How does a nanobody grip a site where greasy side chains, exposed backbone and charged groups sit side by side? Nonpolar surfaces must fit closely, while polar groups need partners to replace the water they lose. A patch of helices and loops on a bacterial nucleotidyltransferase poses this problem. All structures and binding changes here are computational predictions, not observations.

Target sequence: MNRERIKEIYLDYKKALERLKAALNEDTAKGSIIVDGTIQRFEFCFELAWKLAKALLSFGGIEAGTPRMVVKEAHQANLIKDGQGWIDMLEDRNKTSHIYDEKQALRIYKKIKGSHFKLLSNFCKAVDTDAL

Starting nanobody: QVQLVESGGALVQPGGSLRLSCAASGRTDGIAAIRWYRQAPGKEREWVAYIRYRGGRGLYEDSVKGRFTISRDDARNTVYLQMNSLKPEDTAVYYCAAVYFGWGRFALYWGQGTQVTVSS

Co-folded model of the target and the binder:
């Protein structure tokens, strides 16, 4: 993985995080579209986050082929601090494919707002932009 | 937090050999890998070779495979690039870089570079 490709993923990730933050700042009382939109933006952020982590690991000589392995290897290599929080986030990401009532959607939304966004934001900040 | 010092660059004739050194100091416990790059005049910097800091085989850019060998001396905290069968197109400033993963961050630390000139 070369530095140009890593930089592309990073810039996309940063933009996706800004969009997720904007959705989290909306009032959910405006309608279910806010919750659904937040979940969709979370899905995209998570996809970019694990791909960025995979690329950084590969740049450091560590290969991992699945999101679960990427999270484990990134924690082992000290690229991320909160391994369990990232596993919890991965599990919630997997649940987004099977949301079929409002109660489940709100539960995931609350986890994104209360926990997952912070993990994603911290990972973005952890990458030294001068290194890219 | 990590300092890298390259040495060993010189003027050499085509077909000759050089060994470059990359000595690491400071917070070396967070280094995941050492990478060698080179930059020829008027060209973009390109990756040359890499080695995991804690063991493993070297990996190489295609144009240097079979001619360059990367290795490390754990006792000296030093990574070497052995360059054999040198060609004029190998002329460049060679840089080492440390890929750093310490404490939940990603960073890249660079040395100052060492000049390699291959000319008759």

Numbering runs sequentially along each chain. At the start, the binder's CDR1 and CDR2 loops meet target F59, G60 and G61 at the end of a helix, while CDR3 reaches across to target N78 and the C-terminal stretch. Each round mutates the binder and compares it with the reference, the best design so far.

## Round 1: G104E

Is G104E a help, a hindrance or neither for binding? A large hindrance, by prediction.

G104 in CDR3 makes a backbone hydrogen bond with target N78. With glutamate there, the model cannot place the binder reliably. Glycine can take conformations and fit spaces that other residues cannot, and either ability may matter this close to the target's backbone. The starting design remains the reference.

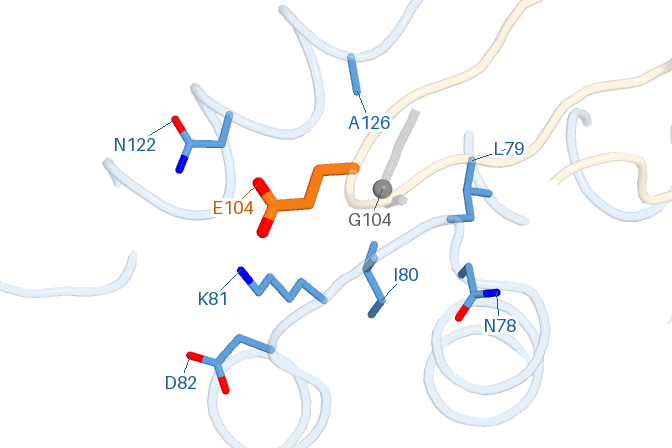
G104E near target N78, L79 and K81, with the old side chain gray, the new one orange and target residues blue. Only one of the repeated predictions is pictured each time, with dashes for its possible hydrogen bonds; the text follows the consensus of the predictions, so the two can differ.

## Round 2: F106L

Is F106L worth making? Probably not; binding is predicted to fall sharply.

The ring of F106 in CDR3 lies among target L56, F59, V127 and L132, and its backbone hydrogen-bonds with target A126 and D128. The leucine variant has no dependable bound structure. Leucine is also hydrophobic, so the ring's size and flat shape probably matter. F106 stays.

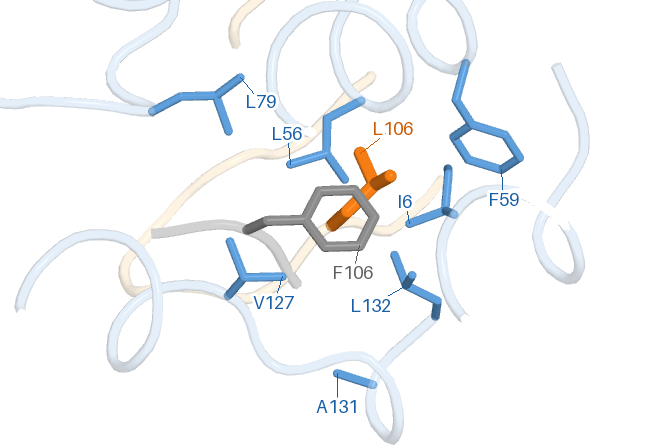
F106L among target L56, F59, V127 and L132.

## Round 3: F101S

What is the binding verdict on F101S? Unfavorable: much weaker predicted binding.

F101, also in CDR3, covers target L56, L57, G60, A77 and L79. A small, polar serine would likely leave this nonpolar patch bare, though the variant's placement is too uncertain to show that. The mutation is dropped.

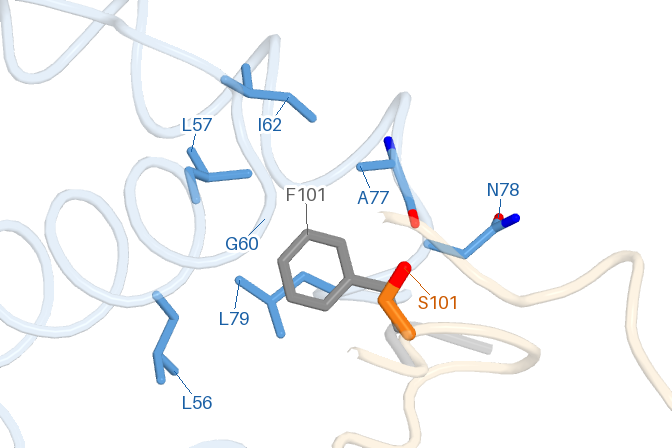
F101S laid onto the reference's pose, near target L56, L57, A77 and L79.

## Round 4: G55D

Relative to the reference, is G55D a tighter or a looser binder? Tighter, the model predicts.

Neither glycine nor aspartate at this CDR2 position keeps steady contact with the target. Its neighbor R54, however, now rests against target I62 and forms a salt bridge with target E73. Aspartate may restrict the loop so that the arginine faces these partners. G55D joins the reference.

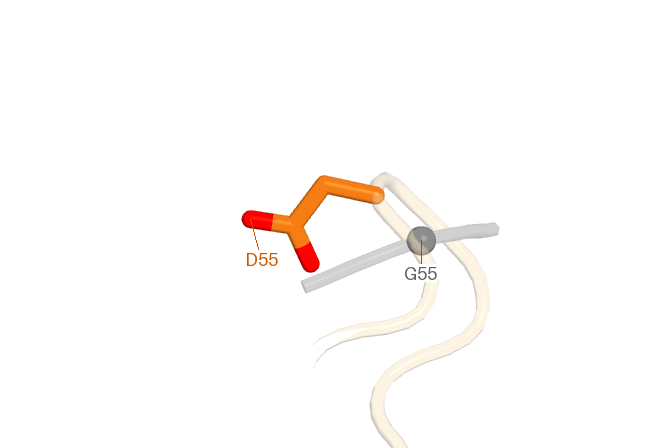
G55D, with no target residue near enough to draw.

## Round 5: V99L

What verdict does V99L earn? Unfavorable; computed binding drops steeply.

V99 in CDR3 sits against target F59 and G60, and leucine touches the same pair. Nearby, binder F101 loses target G60, while binder F106 regains target L132, a contact absent from the current reference. The longer side chain may nudge the loop out of a close fit, but these small shifts hardly explain so large a loss. Valine stays.

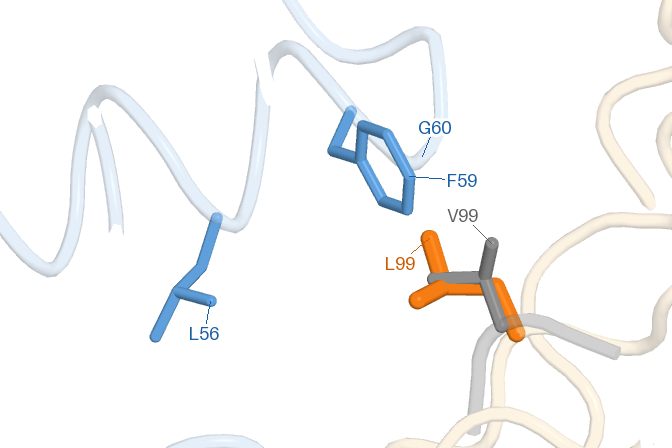
V99L beside target L56, F59 and G60.

## Round 6: F106L

With G55D in place, does F106L help, hinder or do neither? It is predicted to hinder greatly.

Here F106 contacts target L56, F59 and V127 and keeps both backbone bonds. Leucine again leaves the complex unresolved, which suggests that the added CDR2 contacts cannot make up for the ring. The reference is unchanged.

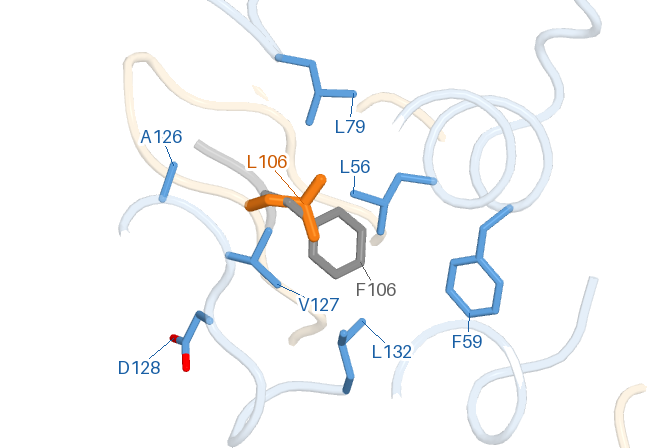
F106L near target L56, F59, A126, V127 and D128.

## Round 7: A32V+F106M+L108I

Is A32V+F106M+L108I worth it? Probably not; weaker binding is expected.

In CDR1, V32 grazes target A77 as well as G60. M106 touches target L56 and L79, but lacks the ring's contacts with F59 and V127 and the backbone bond to D128. I108 in CDR3 keeps target F59 and loses A131. Binder R54 and F101 also part from target I62 and G60, respectively. Thinner packing plausibly explains the decline, though no one mutation can be blamed. None is kept.

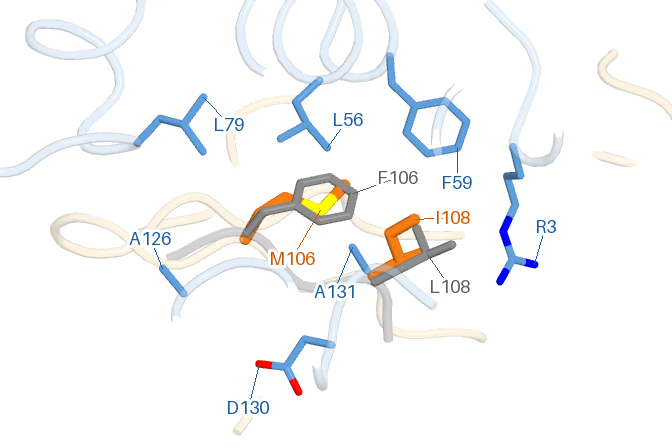
F106M+L108I near target L56, F59, L79 and A131.

## Round 8: R52N+R54G+F101W

What is the verdict on R52N+R54G+F101W? Unfavorable: modelled binding is far weaker.

In the reference, binder R52 hydrogen-bonds to the backbone of target G61, and binder R54 pairs with target E73. Both arginines go, and a bulkier ring must fit where F101 meets target L56, L57 and L79. No trustworthy complex emerges, so lost polar contacts and crowding both remain possible causes. The reference holds.

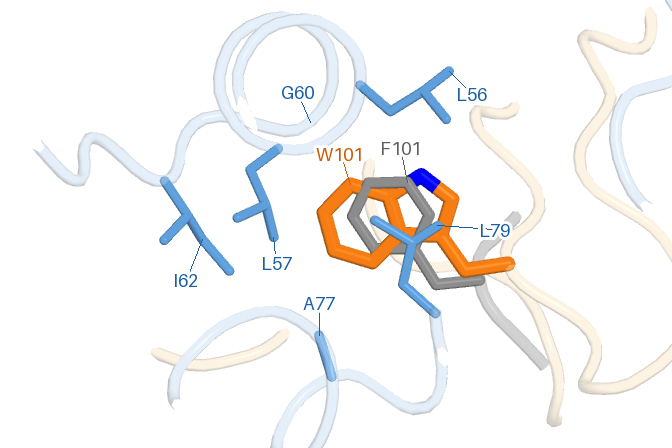
F101W beside target L56, L57, I62 and L79.

## Round 9: W103G

Does W103G bind more tightly or more loosely than the reference? Far more tightly, by prediction.

W103 in CDR3 contacts the target through a backbone bond to N78, whereas glycine only brushes target N78 and K81. The gains lie elsewhere: binder F106 and L108 both pick up target L132, and framework W110 meets target R3. Shedding a bulky side chain with no steady target packing may let the loop settle better. W103G is carried forward with G55D.

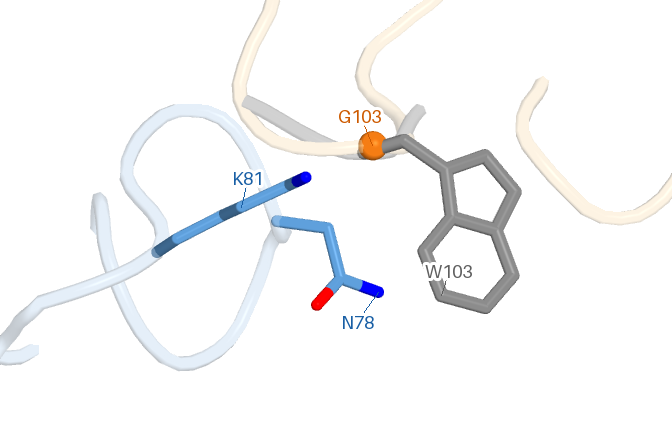
W103G near target N78 and K81.

## Round 10: R35I+V99M+F106R

How would you judge R35I+V99M+F106R? Unfavorably; predicted binding goes far down.

Isoleucine cannot reproduce the hydrogen bond from the R35 side chain in CDR1 to the backbone of target F59. Methionine lengthens the side chain facing target F59 and G60, and arginine brings charge to the nonpolar seat of F106. Any of these could hurt, and the model offers no firm structure to inspect. All are discarded.

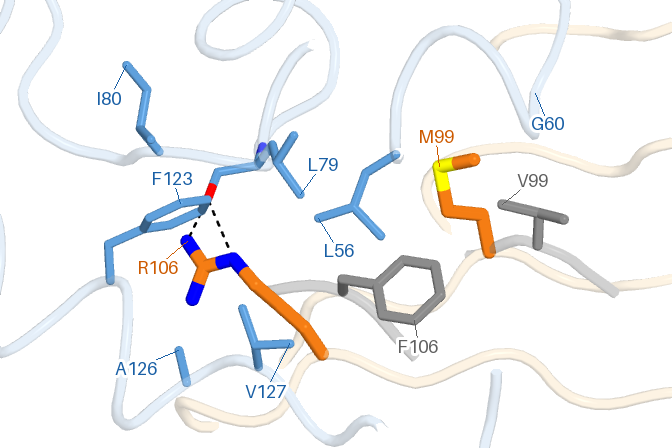
V99M+F106R near target L56, G60, L79 and V127.

## Round 11: F101R+G103Y+L108F

Is F101R+G103Y+L108F a help, a hindrance or neither? A major hindrance, as computed.

Arginine replaces the ring on the target's leucine-rich patch, tyrosine restores bulk near target N78, and phenylalanine enlarges the residue against target F59, A131 and L132. Buried charge or crowding may be responsible, but the binder's position is too doubtful to tell. The reference stands.

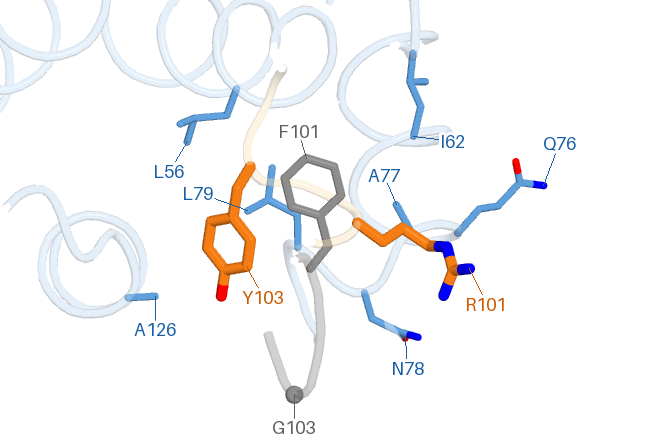
F101R+G103Y laid onto the reference's pose, near target L56, A77, N78 and L79.

## Round 12: G56N+Y100W+A107K

Is G56N+Y100W+A107K worth making? Probably, yes; a gain in binding is predicted.

Binder positions 56 in CDR2 and 100 in CDR3 have no lasting target contact before or after. K107 just reaches target D128, which alanine does not, and binder F101 loses target G60. Lysine near aspartate is chemically reasonable, but so faint a contact does not explain the gain. All three mutations enter the reference.

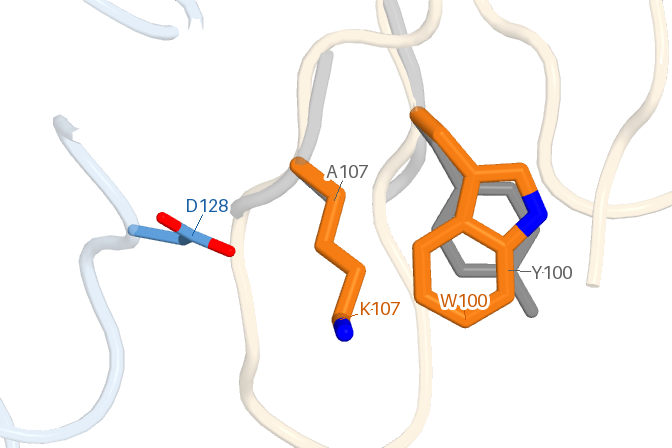
Y100W+A107K with target D128.

## Round 13: A32Y+R35I+K107N

What is the binding verdict on A32Y+R35I+K107N? Unfavorable: binding is expected to be much weaker.

Binder A32 lies against target G60, where tyrosine may not fit. R35I again removes the hydrogen-bond donor to target F59, and K107N removes the charge near target D128. The variant cannot be positioned with confidence, and the three effects cannot be separated. None is retained.

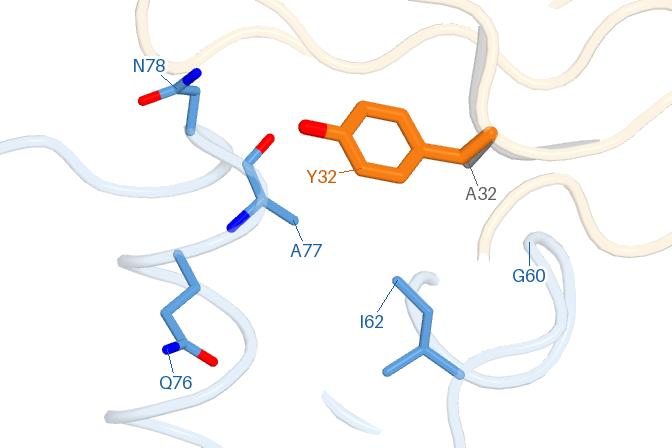
A32Y near target G60, I62 and A77.

## Round 14: F101I+G104A+F106W

Is F101I+G104A+F106W tighter or looser than the reference? Much looser, in the model.

I101 keeps target A77 and L79 but no longer reaches L56 and L57. A104 retains the backbone bond to target N78 and touches K81, while binder G102 loses its own bond to N78. W106 adds a hydrogen bond to the backbone of target L56 but gives up packing against V127 and D128. The new contacts apparently do not repay the losses, and the reference stays.

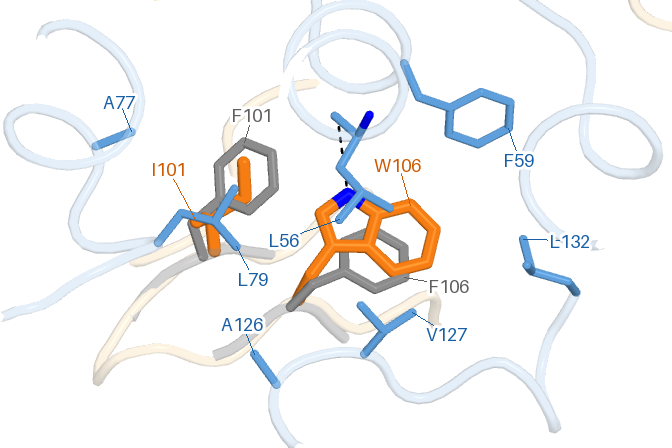
F101I+F106W among target L56, F59, A77, L79 and V127.

## Round 15: K107A

What verdict would you give K107A? Neutral; predicted binding is about flat.

Restoring alanine removes the light touch on target D128 at little apparent cost. This isolates one mutation from round 12 and suggests that the gain there comes from G56N, Y100W or both, perhaps through loop shape. The reference keeps K107.

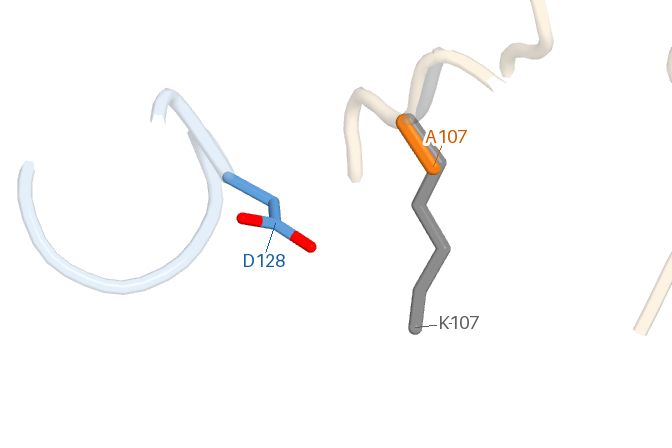
K107A beside target D128.

## Round 16: R52T+V99L+L108A

Does R52T+V99L+L108A help, hinder or do neither? It hinders predicted binding severely.

T52 touches target G60 as well as G61, and binder R54 gains contacts with both. However, L99 loses target G60, and A108 keeps only target A131. In CDR1, A32 and A33 leave target G60, while R35 loses its bond to target F59 and approaches the like-charged target R3. The binder seems to shift on the helix end. V99L is costly alone, but its share here is unknown. The set is rejected.

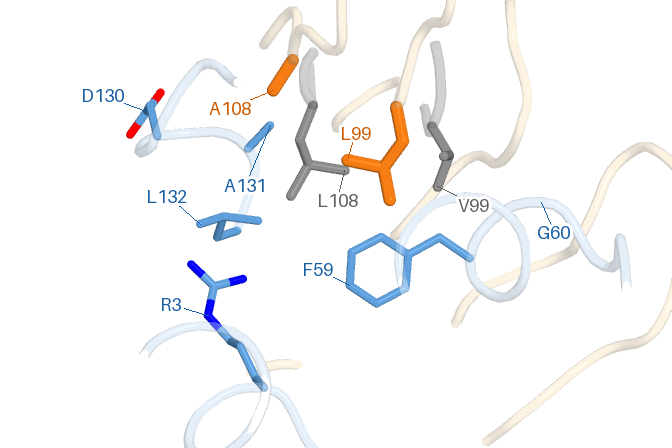
V99L+L108A near target R3, F59, G60 and A131.

## Round 17: V99E+R105M+F106Y

Is V99E+R105M+F106Y worth it? Probably not; a large fall in binding is predicted.

Glutamate puts charge where valine meets target F59 and G60, methionine replaces an arginine resting on target A126, and tyrosine adds a hydroxyl to the ring beside target L56 and V127. Burying polar groups is a plausible cost, though no reliable structure confirms it. The reference is unchanged.

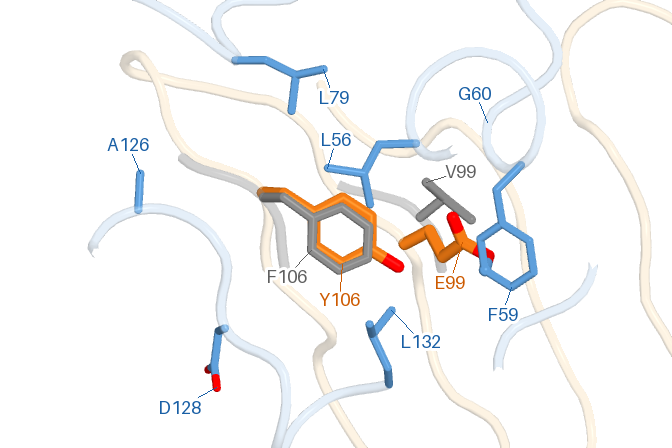
V99E+F106Y near target L56, F59, G60 and L132.

## What the target wants

The best design is the round 12 variant, G55D+G56N+Y100W+W103G+A107K relative to the start, which it far surpasses in predicted binding. Its interface is modelled with confidence.

Final nanobody: QVQLVESGGALVQPGGSLRLSCAASGRTDGIAAIRWYRQAPGKEREWVAYIRYRDNRGLYEDSVKGRFTISRDDARNTVYLQMNSLKPEDTAVYYCAAVWFGGGRFKLYWGQGTQVTVSS

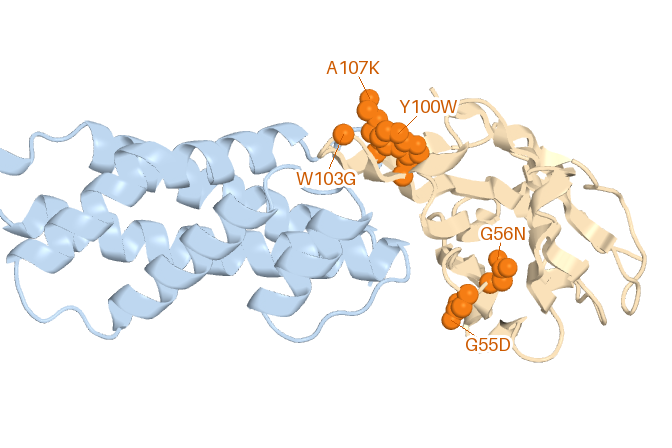
The final complex, with the target pale blue, the binder pale orange and side chains that differ from the start as orange spheres.

The predictions favor two phenylalanines in CDR3: F101 on target L56, L57, A77 and L79, and F106 among target L56, F59, V127 and L132. Beside them, compact V99 fits target F59 and G60, and L108 spans target F59, A131 and L132. Backbone hydrogen bonds link binder G102 and G104 to target N78, and binder F106 to target A126 and D128.

Around this core, the favored design keeps small A32 and A33 against target G60, R35 bonded to target F59, and R54 paired with target E73, although none of these is tested alone. The predicted gains come from positions with little direct contact: aspartate at binder 55, glycine at 103, and probably N56, W100 or both.

The predictions argue against replacing either phenylalanine with a smaller residue, lengthening V99 or putting glutamate at binder 104. Less directly, the combined mutations warn against adding charge or bulk to the nonpolar core.